Q: How can a small helical protein hold a surface where nonpolar side chains lie among charged ones and loops expose their backbone? That is the problem at this site on an ArgP/LysG family DNA-binding transcriptional regulator from Nocardioides.

The target sequence is: MYAPAQLAALVAVVETGTFDAAARALHVTPSAVSQRIRALETQVGQVVVSRSVPCRATPTGEVLVTLGRQTALLAAEADRRLGGGSAVLRAAVAVNADSLATWFHDVLEAAAGWDRVALEVYVEDQAHTLRLLRQGRVLAAVTSDPTPVQGCSVRAIGGLRYHPVVAPAVLERATVDGRLDWSRLPLVRFNELDDLQHEIVAAAGATPPDVVHRVPTTADMAEAVRRGLGWGMFLDGQLGDALERGRLVRLPAEPVVVPLFWQRWRVASDLLDRLTDAVAAAAGAAA

The starting design, an 82-residue minibinder, is: SILRDFFRELREIARNEDLEALRRVFRRFRDSSEYPRAWKEYGREEYRVVMDIYRIFATEDERERRRLFRKLLRDVERILNR

This is the structural model for those sequences.
């Protein structure tokens, strides 16, 4: 059994980066913080924080940081139920860029009505998303990777539908005798979806293009495609009326659906339940 | 076939120069499984029709749009008469 004050000291050191700043945040002396960290280390038999600048949790320390954050969340929620708590609940969530740019907006809208909840949205690729969850830096994540993180539940929540599109002038330049030459069609990509675009080219029986542009972010990639840099993968929410207005042409390939999963801490939390309900509703409506 | 029915609809739309009907009918085709098949299986003539439609959508000039509708009609009739 780990003492709450000892877990809180570890969390404060990791969040602030120094023992002195942690002591100020907790309204105790630096020696009290140091004693609480030592007590944790004695109990687990291992070092839990490195004395680097900034201080960082060790792998063992990450387990205790996660426990400390979960315990603090549940305690704050209990205080609210008992009519005493005024603290702001911090909801750190990792979301892939394409979800954040589209359907996740409905989650943001739902959260606007939540009393004293502060969202911290981290935009990460698939590999970094699960790592944030493992490190206890986020309490939940939207990811295309179904691999369970220990201590988390995994729920399928739908998918992202990608449409291959291009500006008409670019398509015309890549078309020879009325047939599209995919090798002459410059690619525009933002993230690790390279495999999807390669699969589309392969399914067409075609040679991949030599010219590949990499444009961060989701919005800027879409703008580059609209301005004729090359072809790209647009989500339903990014299309608007571009096809109806002839500003974009849908390429002769099937849309691709990437499945999405919601992973969250496996604790009985009102905040996590509200997040889960909002995410499930937003992802279901987007399907 | 469904594709020949689509081209018959396009012929009437082009004769009438009916932009809103063209938008409705083309959206239905574009969102169907026949859209990628038309480009792959029917080649040059079907590509030409699809691009005529996108060019009609993109033009703001009424004289140019009327010219493009006449081109669409010719291209569709070429398909229907083979």
């Amino acid at each position: 059994m780990y003492a709450p004050a000892q877990l809180a000291a570890l969390v404060a050191v990791v969040e602030t980066g120094t023992f002195d700043a942690a002591a100020r945040a907790l309204h105790v002396t630096p020696s009290a913080v140091s004693q609480r960290i030592r007590a944790l280390e004695t109990q687990v038999g291992q070092v839990v924080v490195s004395r680097s600048v900034p201080c960082r949790a060790t792998p063992t320390g990450e387990v205790l940081v996660t426990l400390g954050r979960q315990t603090a969340l549940l305690a704050a929620e209990a205080d609210r139920r008992l009519g005493g708590g005024s603290a702001v609940l911090r909801a750190a969530v990792a979301v892939n860029a394409d979800s954040l740019a589209t359907w996740f907006h409905d989650v943001l809208e739902a959260a606007a009505g939540w009393d004293r909840v502060a969202l911290e949205v981290y935009v990460e690729d698939q590999a970094h998303t699960l790592r944030l969850l493992r490190q206890g830096r986020v309490l939940a994540a939207v990811t295309s990777d179904p691999t369970p993180v220990q201590g988390c539940s995994v729920r399928a929540i739908g998918g992202l539908r990608y449409h291959p599109v291009v500006a008409p002038a670019v398509l015309e330049r890549a078309t020879v005798d009325g047939r599209l030459d995919w090798s002459r069609l410059p690619l525009v990509r933002f993230n690790e979806l390279d495999d999807l675009q390669h699969e589309i080219v392969a399914a067409a029986g075609a040679t991949p293009p030599d010219v590949v542009h990499r444009v961060p972010t989701t919005a800027d990639m879409a703008e580059a495609v609209r301005r004729g840099l090359g072809w790209g993968m647009f989500l339903d929410g990014q299309l608007g009326d571009a096809l109806e207005r002839g500003r974009l042409v849908r390429l002769p390939a099937e849309p691709v659906v990437v499945p999405l999963f919601w992973q969250r801490w496996r604790v009985a939390s009102d905040l996590l339940d509200r997040l889960t309900d909002a995410v499930a509703a937003a992802a279901g409506a987007a399907a | 076939s469904i594709l020949r029915d689509f081209f018959r609809e396009l012929r009437e739309i082009a004769r009438n120069e009916d932009l809103e009907a063209l938008r409705r009918v083309f959206r239905r085709f574009r969102d169907s499984s026949e859209y990628p098949r038309a480009w792959k299986e029917y080649g040059r003539e079907e590509y030409r029709v699809v691009m005529d439609i996108y060019r009609i959508f993109a033009t703001e000039d009424e004289r140019e749009r009327r010219r493009l509708f006449r081109k669409l009609l010719r291209d569709v009739e070429r398909i229907l008469n083979r």

A: It has to cover the nonpolar patches while finding partners for nearby polar groups. In the starting design, helices 2, 3 and 4 meet two stretches of the target, around Leu171 to Gly178 and Leu243 to Ala253. All structures and effects on binding here are predictions, so experiments could tell a different story.

Q: Every mutation is in the binder, and each variant is compared with the working design, the best one so far. What does Trp39Ile do in helix 3?

A: Predicted affinity decreases, so the starting design stays. Trp39 rests against the target's Leu171, Val249 and Pro252, bridging both stretches of the site. The variant has no reliable placement on the target. Isoleucine is also hydrophobic, but probably too small to span the surface that the indole ring covers.

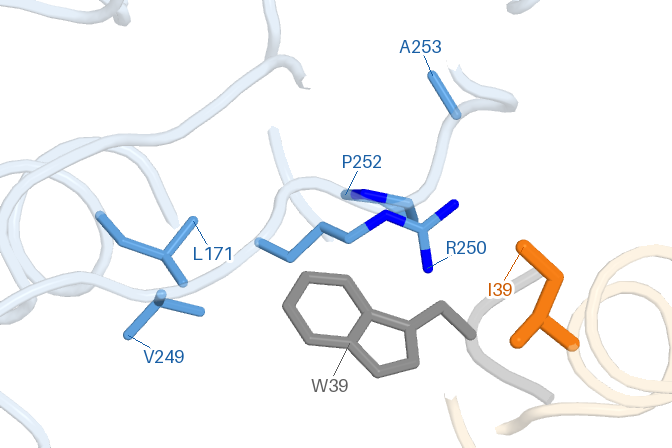
Trp39Ile overlaid on the earlier pose near target Leu171, Val249 and Pro252, with the old side chain gray, the new one orange and target residues blue. These views use one predicted model apiece and draw its polar contacts as dashes; the text follows the consensus of the predictions, so the two can differ.

Q: What about Tyr35Glu in helix 3 together with Tyr54Phe in helix 4?

A: This variant is expected to be a weaker binder and is set aside. Both tyrosines hydrogen-bond to the backbone of the target's Arg250; Tyr35 also lies against that residue, and Tyr54 against Val249. Glutamate removes one ring and phenylalanine removes the other's hydroxyl. The variant's binding geometry is uncertain, and either mutation could be responsible.

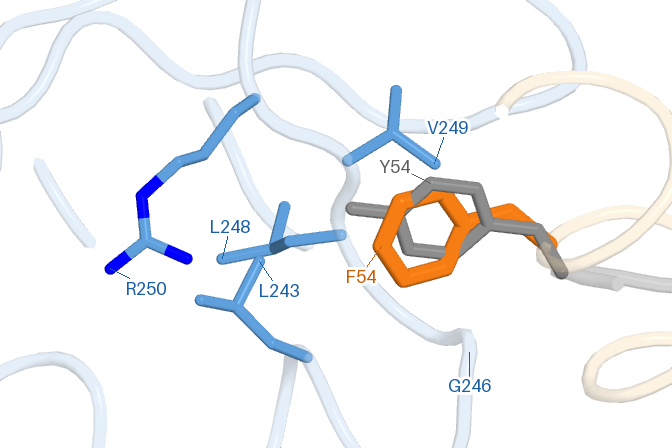
Tyr54Phe, with target Leu243, Val249 and Arg250.

Q: How does Gly43Asp fare, in the loop before helix 4?

A: It is inferior by the score and is not kept. Gly43 only brushes the target's Gly178 and Arg179. An aspartate might seem a natural partner for that arginine, but no dependable bound structure emerges. The turn may need glycine's backbone freedom, or lack room for a side chain.

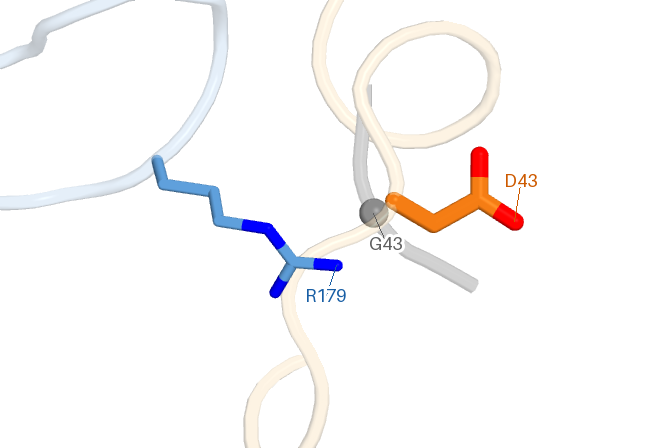
Gly43Asp overlaid on the earlier pose, beside target Arg179.

Q: And Tyr35Arg combined with Phe57Trp in helix 4?

A: Predicted affinity is lower, and the pair is dropped. Arginine puts a positive charge where Tyr35 meets the target's positive Arg250. Tryptophan enlarges the ring that Phe57 lays against the target's Glu244 and Arg245. Repulsion and crowding are both plausible, but with the pose unsettled and the mutations made together, neither is established.

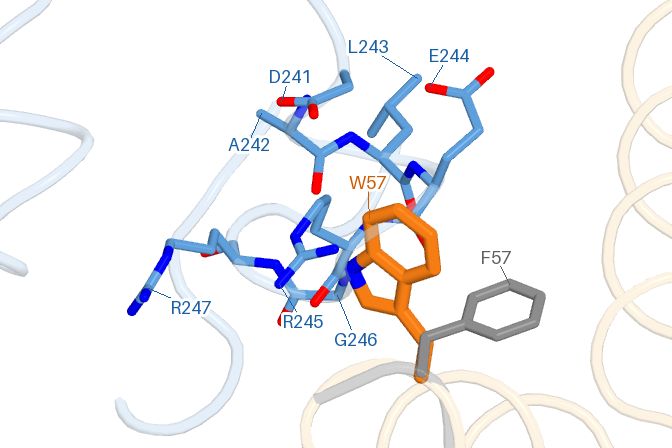
Phe57Trp overlaid on the earlier pose, near target Glu244, Arg245 and Gly246.

Q: What happens with Arg30Tyr in helix 2?

A: Predicted affinity decreases, leaving the starting design in place. Arg30 leans on the target's Leu243, forms a salt bridge with Glu244 and makes a backbone hydrogen bond with Arg250. The variant cannot be positioned with confidence. Tyrosine could offer packing, but it probably cannot replace arginine's long chain and charged guanidinium tip.

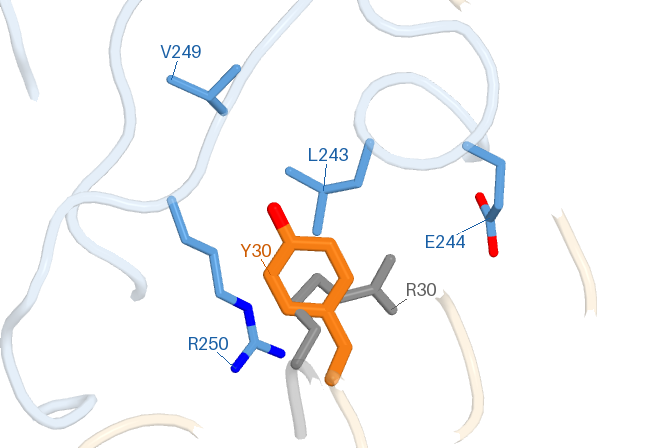
Arg30Tyr, with target Leu243, Glu244 and Arg250.

Q: What comes of Pro36Ile in helix 3 along with Phe57Met?

A: This variant is expected to be a much stronger binder, and it becomes the working design. Pro36 sits against the target's Pro252 and Ala253, whereas Ile36 meets Ala253 and Glu254. At position 57, contact shifts from the target's Glu244 and Arg245 to Gly246. Isoleucine may cover more of the loop, and flexible methionine may settle closer to the backbone than a rigid ring can. The credit belongs to the pair, since neither is tested alone.

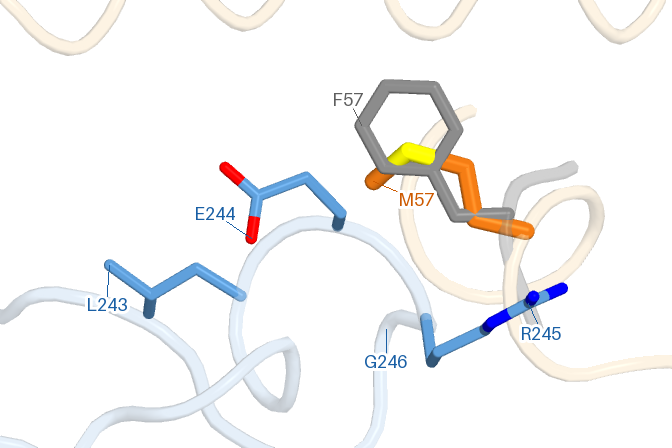
Phe57Met, with target Glu244, Arg245 and Gly246.

Q: What is the effect of Arg28Glu in helix 2?

A: Predicted affinity increases, and Glu28 joins the working design. Neither arginine nor glutamate touches the target consistently here, so contacts do not explain the gain. Reversing a charge on this arginine-rich helix might ease repulsion within the binder, but that is conjecture.

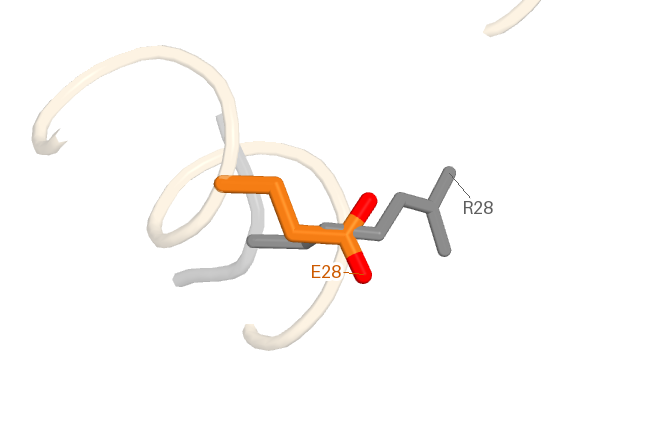
Arg28Glu, with no target residue close enough to be drawn.

Q: How about Arg23Tyr, earlier in the same helix?

A: The variant is far inferior by the score and is discarded. Arg23 hydrogen-bonds to the backbone of the target's Glu244 and lies against Arg245, despite their like charges. Tyr23 merely grazes Glu244, and the salt bridge from the binder's Arg27 to Glu244 disappears too. The binder's Arg44 gains packing on the target's Asp177 and Gly178, which does not compensate. Arg23 seems to help secure this whole polar cluster.

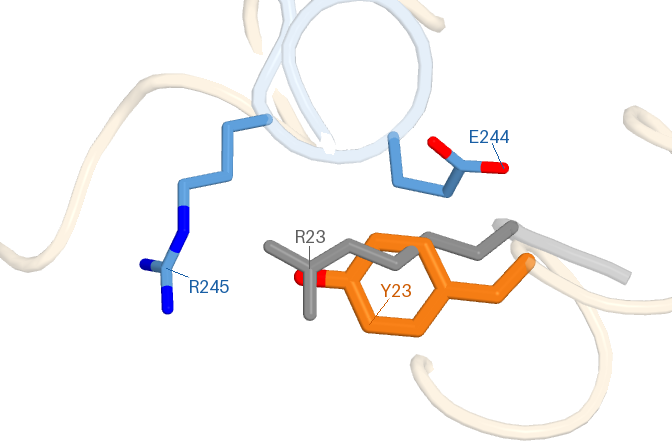
Arg23Tyr, with target Glu244 and Arg245.

Q: What do Met51Glu and Ala58Arg do together in helix 4?

A: Predicted affinity is much lower, so neither is carried forward. Met51 nestles against the target's Pro168 and Glu172. Ala58 sits on the target's Gly246, with a backbone-to-backbone hydrogen bond to Arg245. The mutations bring an acid toward Glu172 and a bulky positive group toward Arg245. Either could be disruptive, and the variant offers no trustworthy pose to tell them apart.

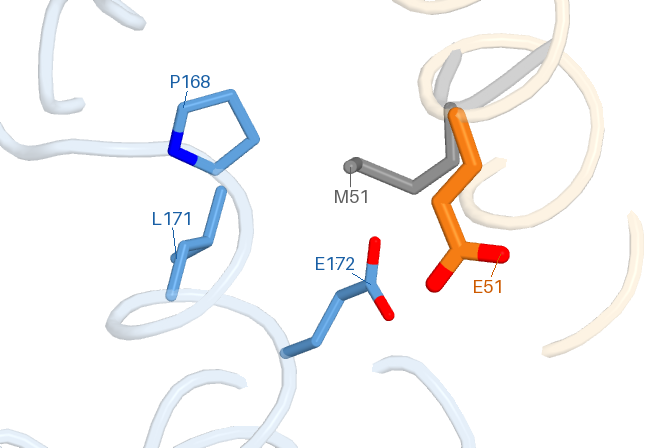
Met51Glu overlaid on the earlier pose, near target Pro168, Leu171 and Glu172.

Q: And Met57Lys?

A: Predicted affinity decreases sharply, and methionine stays. In the working design, Met57 now contacts the target's Glu244 as well as Gly246. Lysine is similarly long and flexible and might be imagined pairing with the glutamate, yet its complex is poorly defined. The likely cost is stripping water from a charged group at a spot better suited to nonpolar packing.

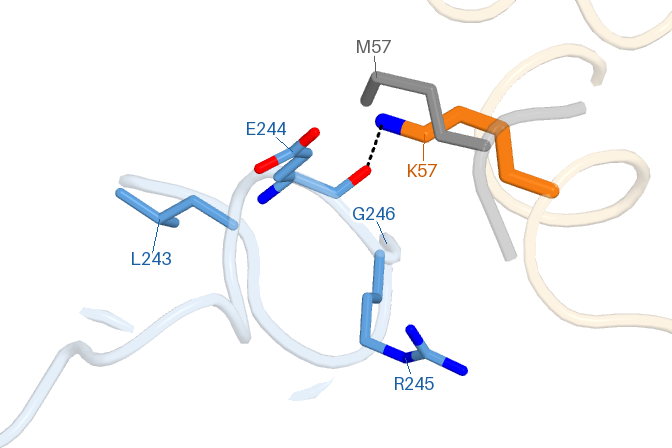
Met57Lys, with target Glu244, Arg245 and Gly246.

Q: What does Tyr47Phe do in helix 4?

A: It is superior by the score and enters the working design. Tyr47 lies against the target's Leu171, Thr175 and Gly178; Phe47 keeps these contacts and adds Glu172. Elsewhere, the binder's Arg44 gains packing on the target's Asp177 and Tyr54 on Pro168, while Met57 loses touch with Glu244. The hydroxyl has no evident hydrogen-bond partner on the target, so removing it may let the ring seat more snugly.

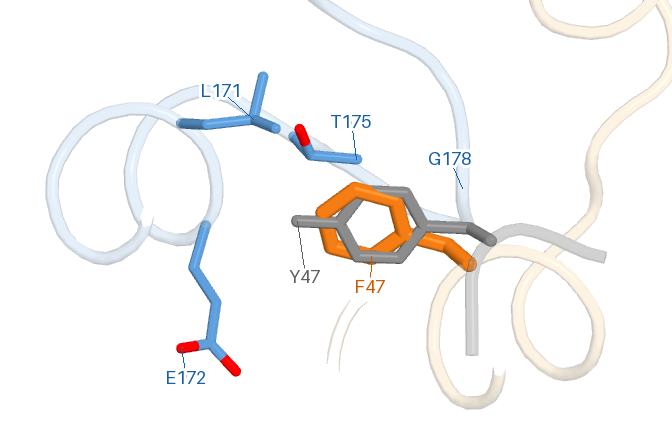
Tyr47Phe, with target Leu171, Glu172, Thr175 and Gly178.

Q: What about the same substitution in the loop before that helix, Tyr42Phe?

A: Predicted affinity is essentially unchanged, and Tyr42 is retained. It makes a backbone hydrogen bond with the target's Arg179, whereas Phe42 only skims Gly178 and Arg179. Meanwhile the binder's Tyr35 picks up the target's Pro252, and Tyr54 picks up Gly246. These shifts may offset one another, or the original bond may contribute little.

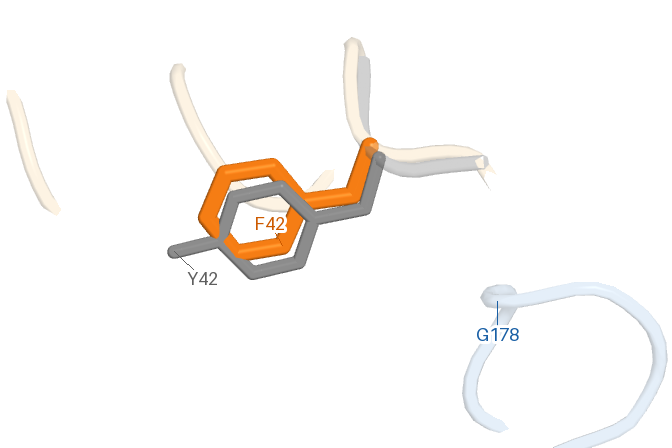
Tyr42Phe, beside target Gly178.

Q: How does Glu41Ala in helix 3 fare with Tyr54Leu?

A: The variant is about level by the score, so the working design stands. Glu41 has only marginal contact with the target's Arg179, and Ala41 has none that persists. Leu54 covers the target's Pro168 and Val249 just as Tyr54 does. Tyr54's initial hydrogen bond to Arg250 is already absent by this stage, so nonpolar packing may be enough here, although the paired mutations could mask each other.

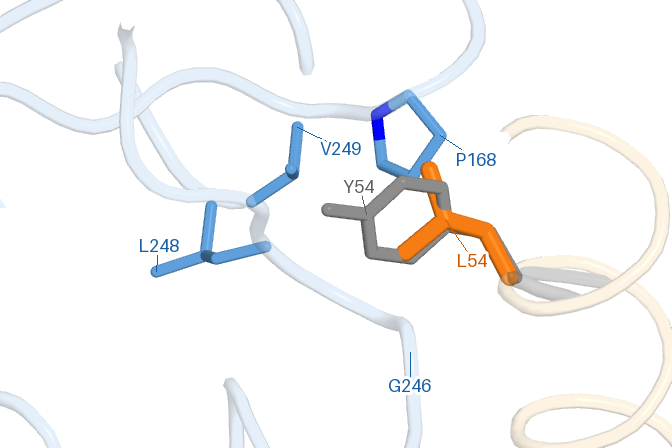
Tyr54Leu, with target Pro168, Gly246 and Val249.

Q: What follows from Thr59Glu, in the loop after helix 4?

A: Predicted affinity stays about the same, and the mutation is not adopted. Neither residue has lasting contact with the target. The added charge presumably remains in water, where it has little influence on the interface.

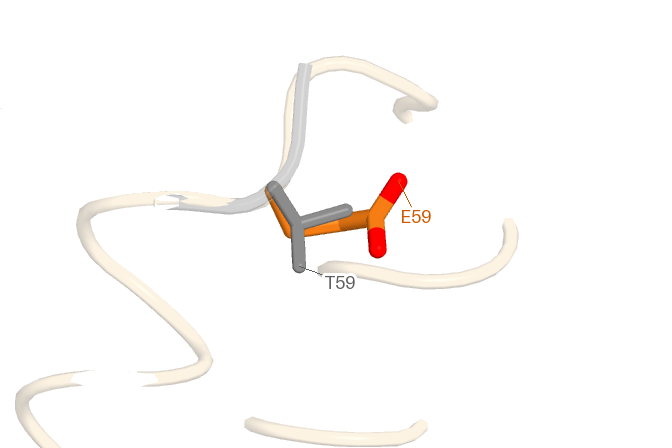
Thr59Glu, with no target residue near enough to appear.

Q: And Lys40Gln in helix 3?

A: It is expected to bind about equally well, and Lys40 stays. Both residues make a backbone hydrogen bond with the target's Arg179, which suggests that lysine's charge is dispensable. The binder's neighboring Trp39 gains contact with the target's Leu180 and Val249, without a clear benefit.

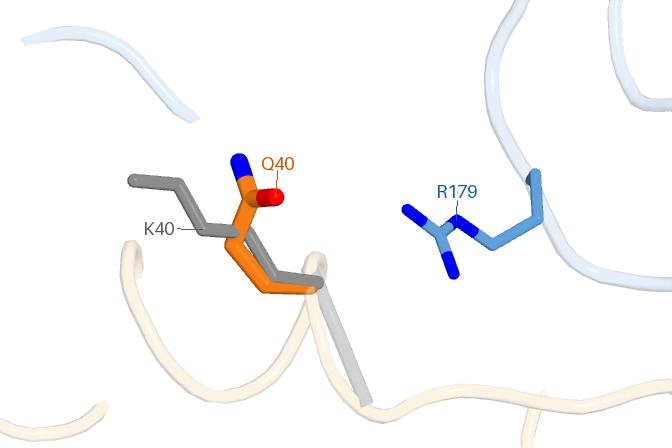
Lys40Gln, beside target Arg179.

Q: What does Met51Asn do?

A: Predicted affinity is far lower, so Met51 remains. Its packing against the target's Pro168 and Glu172 gives way to an uncertain pose. Asparagine is uncharged, so charge repulsion is not needed for a loss here. Like the glutamate tried earlier, it is shorter and more polar than methionine, suggesting that this position needs nonpolar reach.

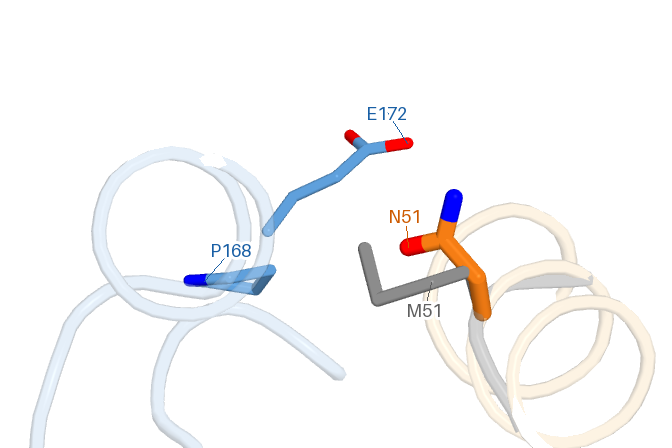
Met51Asn overlaid on the earlier pose, near target Pro168 and Glu172.

Q: How does Arg30Lys fare?

A: This variant is expected to be a much weaker binder and is not kept. Arg30 lies along the target's Leu243 and Arg250 while forming its salt bridge with Glu244. Lysine preserves the charge, yet no convincing complex results. Taken with Arg30Tyr, this points to the guanidinium group itself, whose reach, flat face and hydrogen-bonding geometry neither replacement reproduces.

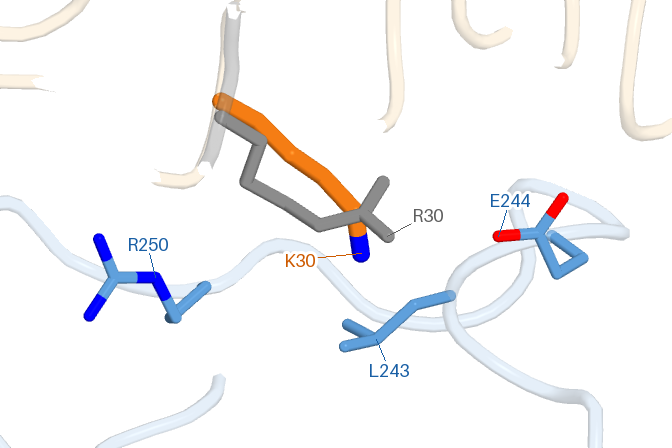
Arg30Lys overlaid on the earlier pose, with target Leu243, Glu244 and Arg250.

Q: Which design is best overall?

A: The one carrying Arg28Glu, Pro36Ile, Tyr47Phe and Phe57Met. Its predicted affinity is far higher than the starting design's, and its interface is modelled with confidence.

Its sequence is: SILRDFFRELREIARNEDLEALRRVFREFRDSSEYIRAWKEYGREEFRVVMDIYRIMATEDERERRRLFRKLLRDVERILNR

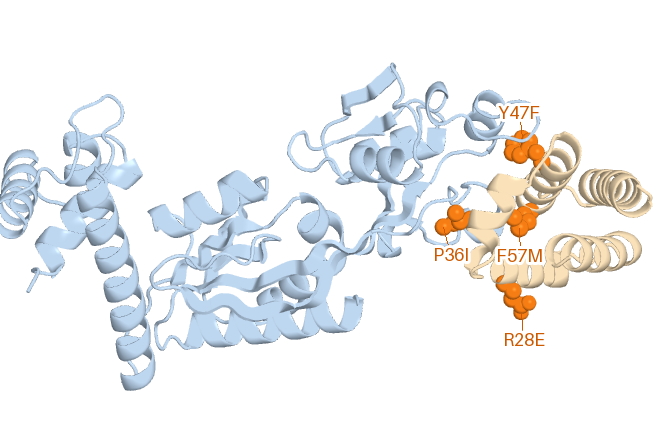
The whole final complex, with the target pale blue, the binder pale orange and side chains that differ from the start as orange spheres.

Q: What does this target want from a binder?

A: The predictions favor a polar anchor beside a broad nonpolar face. The anchor is the binder's arginines at 23, 27 and 30, gathered around the target's Glu244, though Arg27 is never mutated. The nonpolar face calls for a large ring at 39 over the target's Leu171 and Pro252, phenylalanine at 47 by Thr175, and methionine at 51 against Pro168. Isoleucine at 36 and methionine at 57 are favored as a pair, meeting the target around Ala253 and Gly246 respectively.

The predictions also support keeping the binder's Gly43 and Glu28. Keeping Tyr35 and a small residue at 58 is prudent, though those positions change only in paired mutations. Positions 40, 41, 42 and 59 appear more tolerant, as does 54 when given leucine.

They disfavor shrinking Trp39, putting polar or charged groups at 51 or 57, and replacing Arg23 or Arg30, even with lysine in the latter case. Above all, they caution against adding a charge simply because the target has an opposite one nearby: the side chain's shape and packing have to suit the spot as well.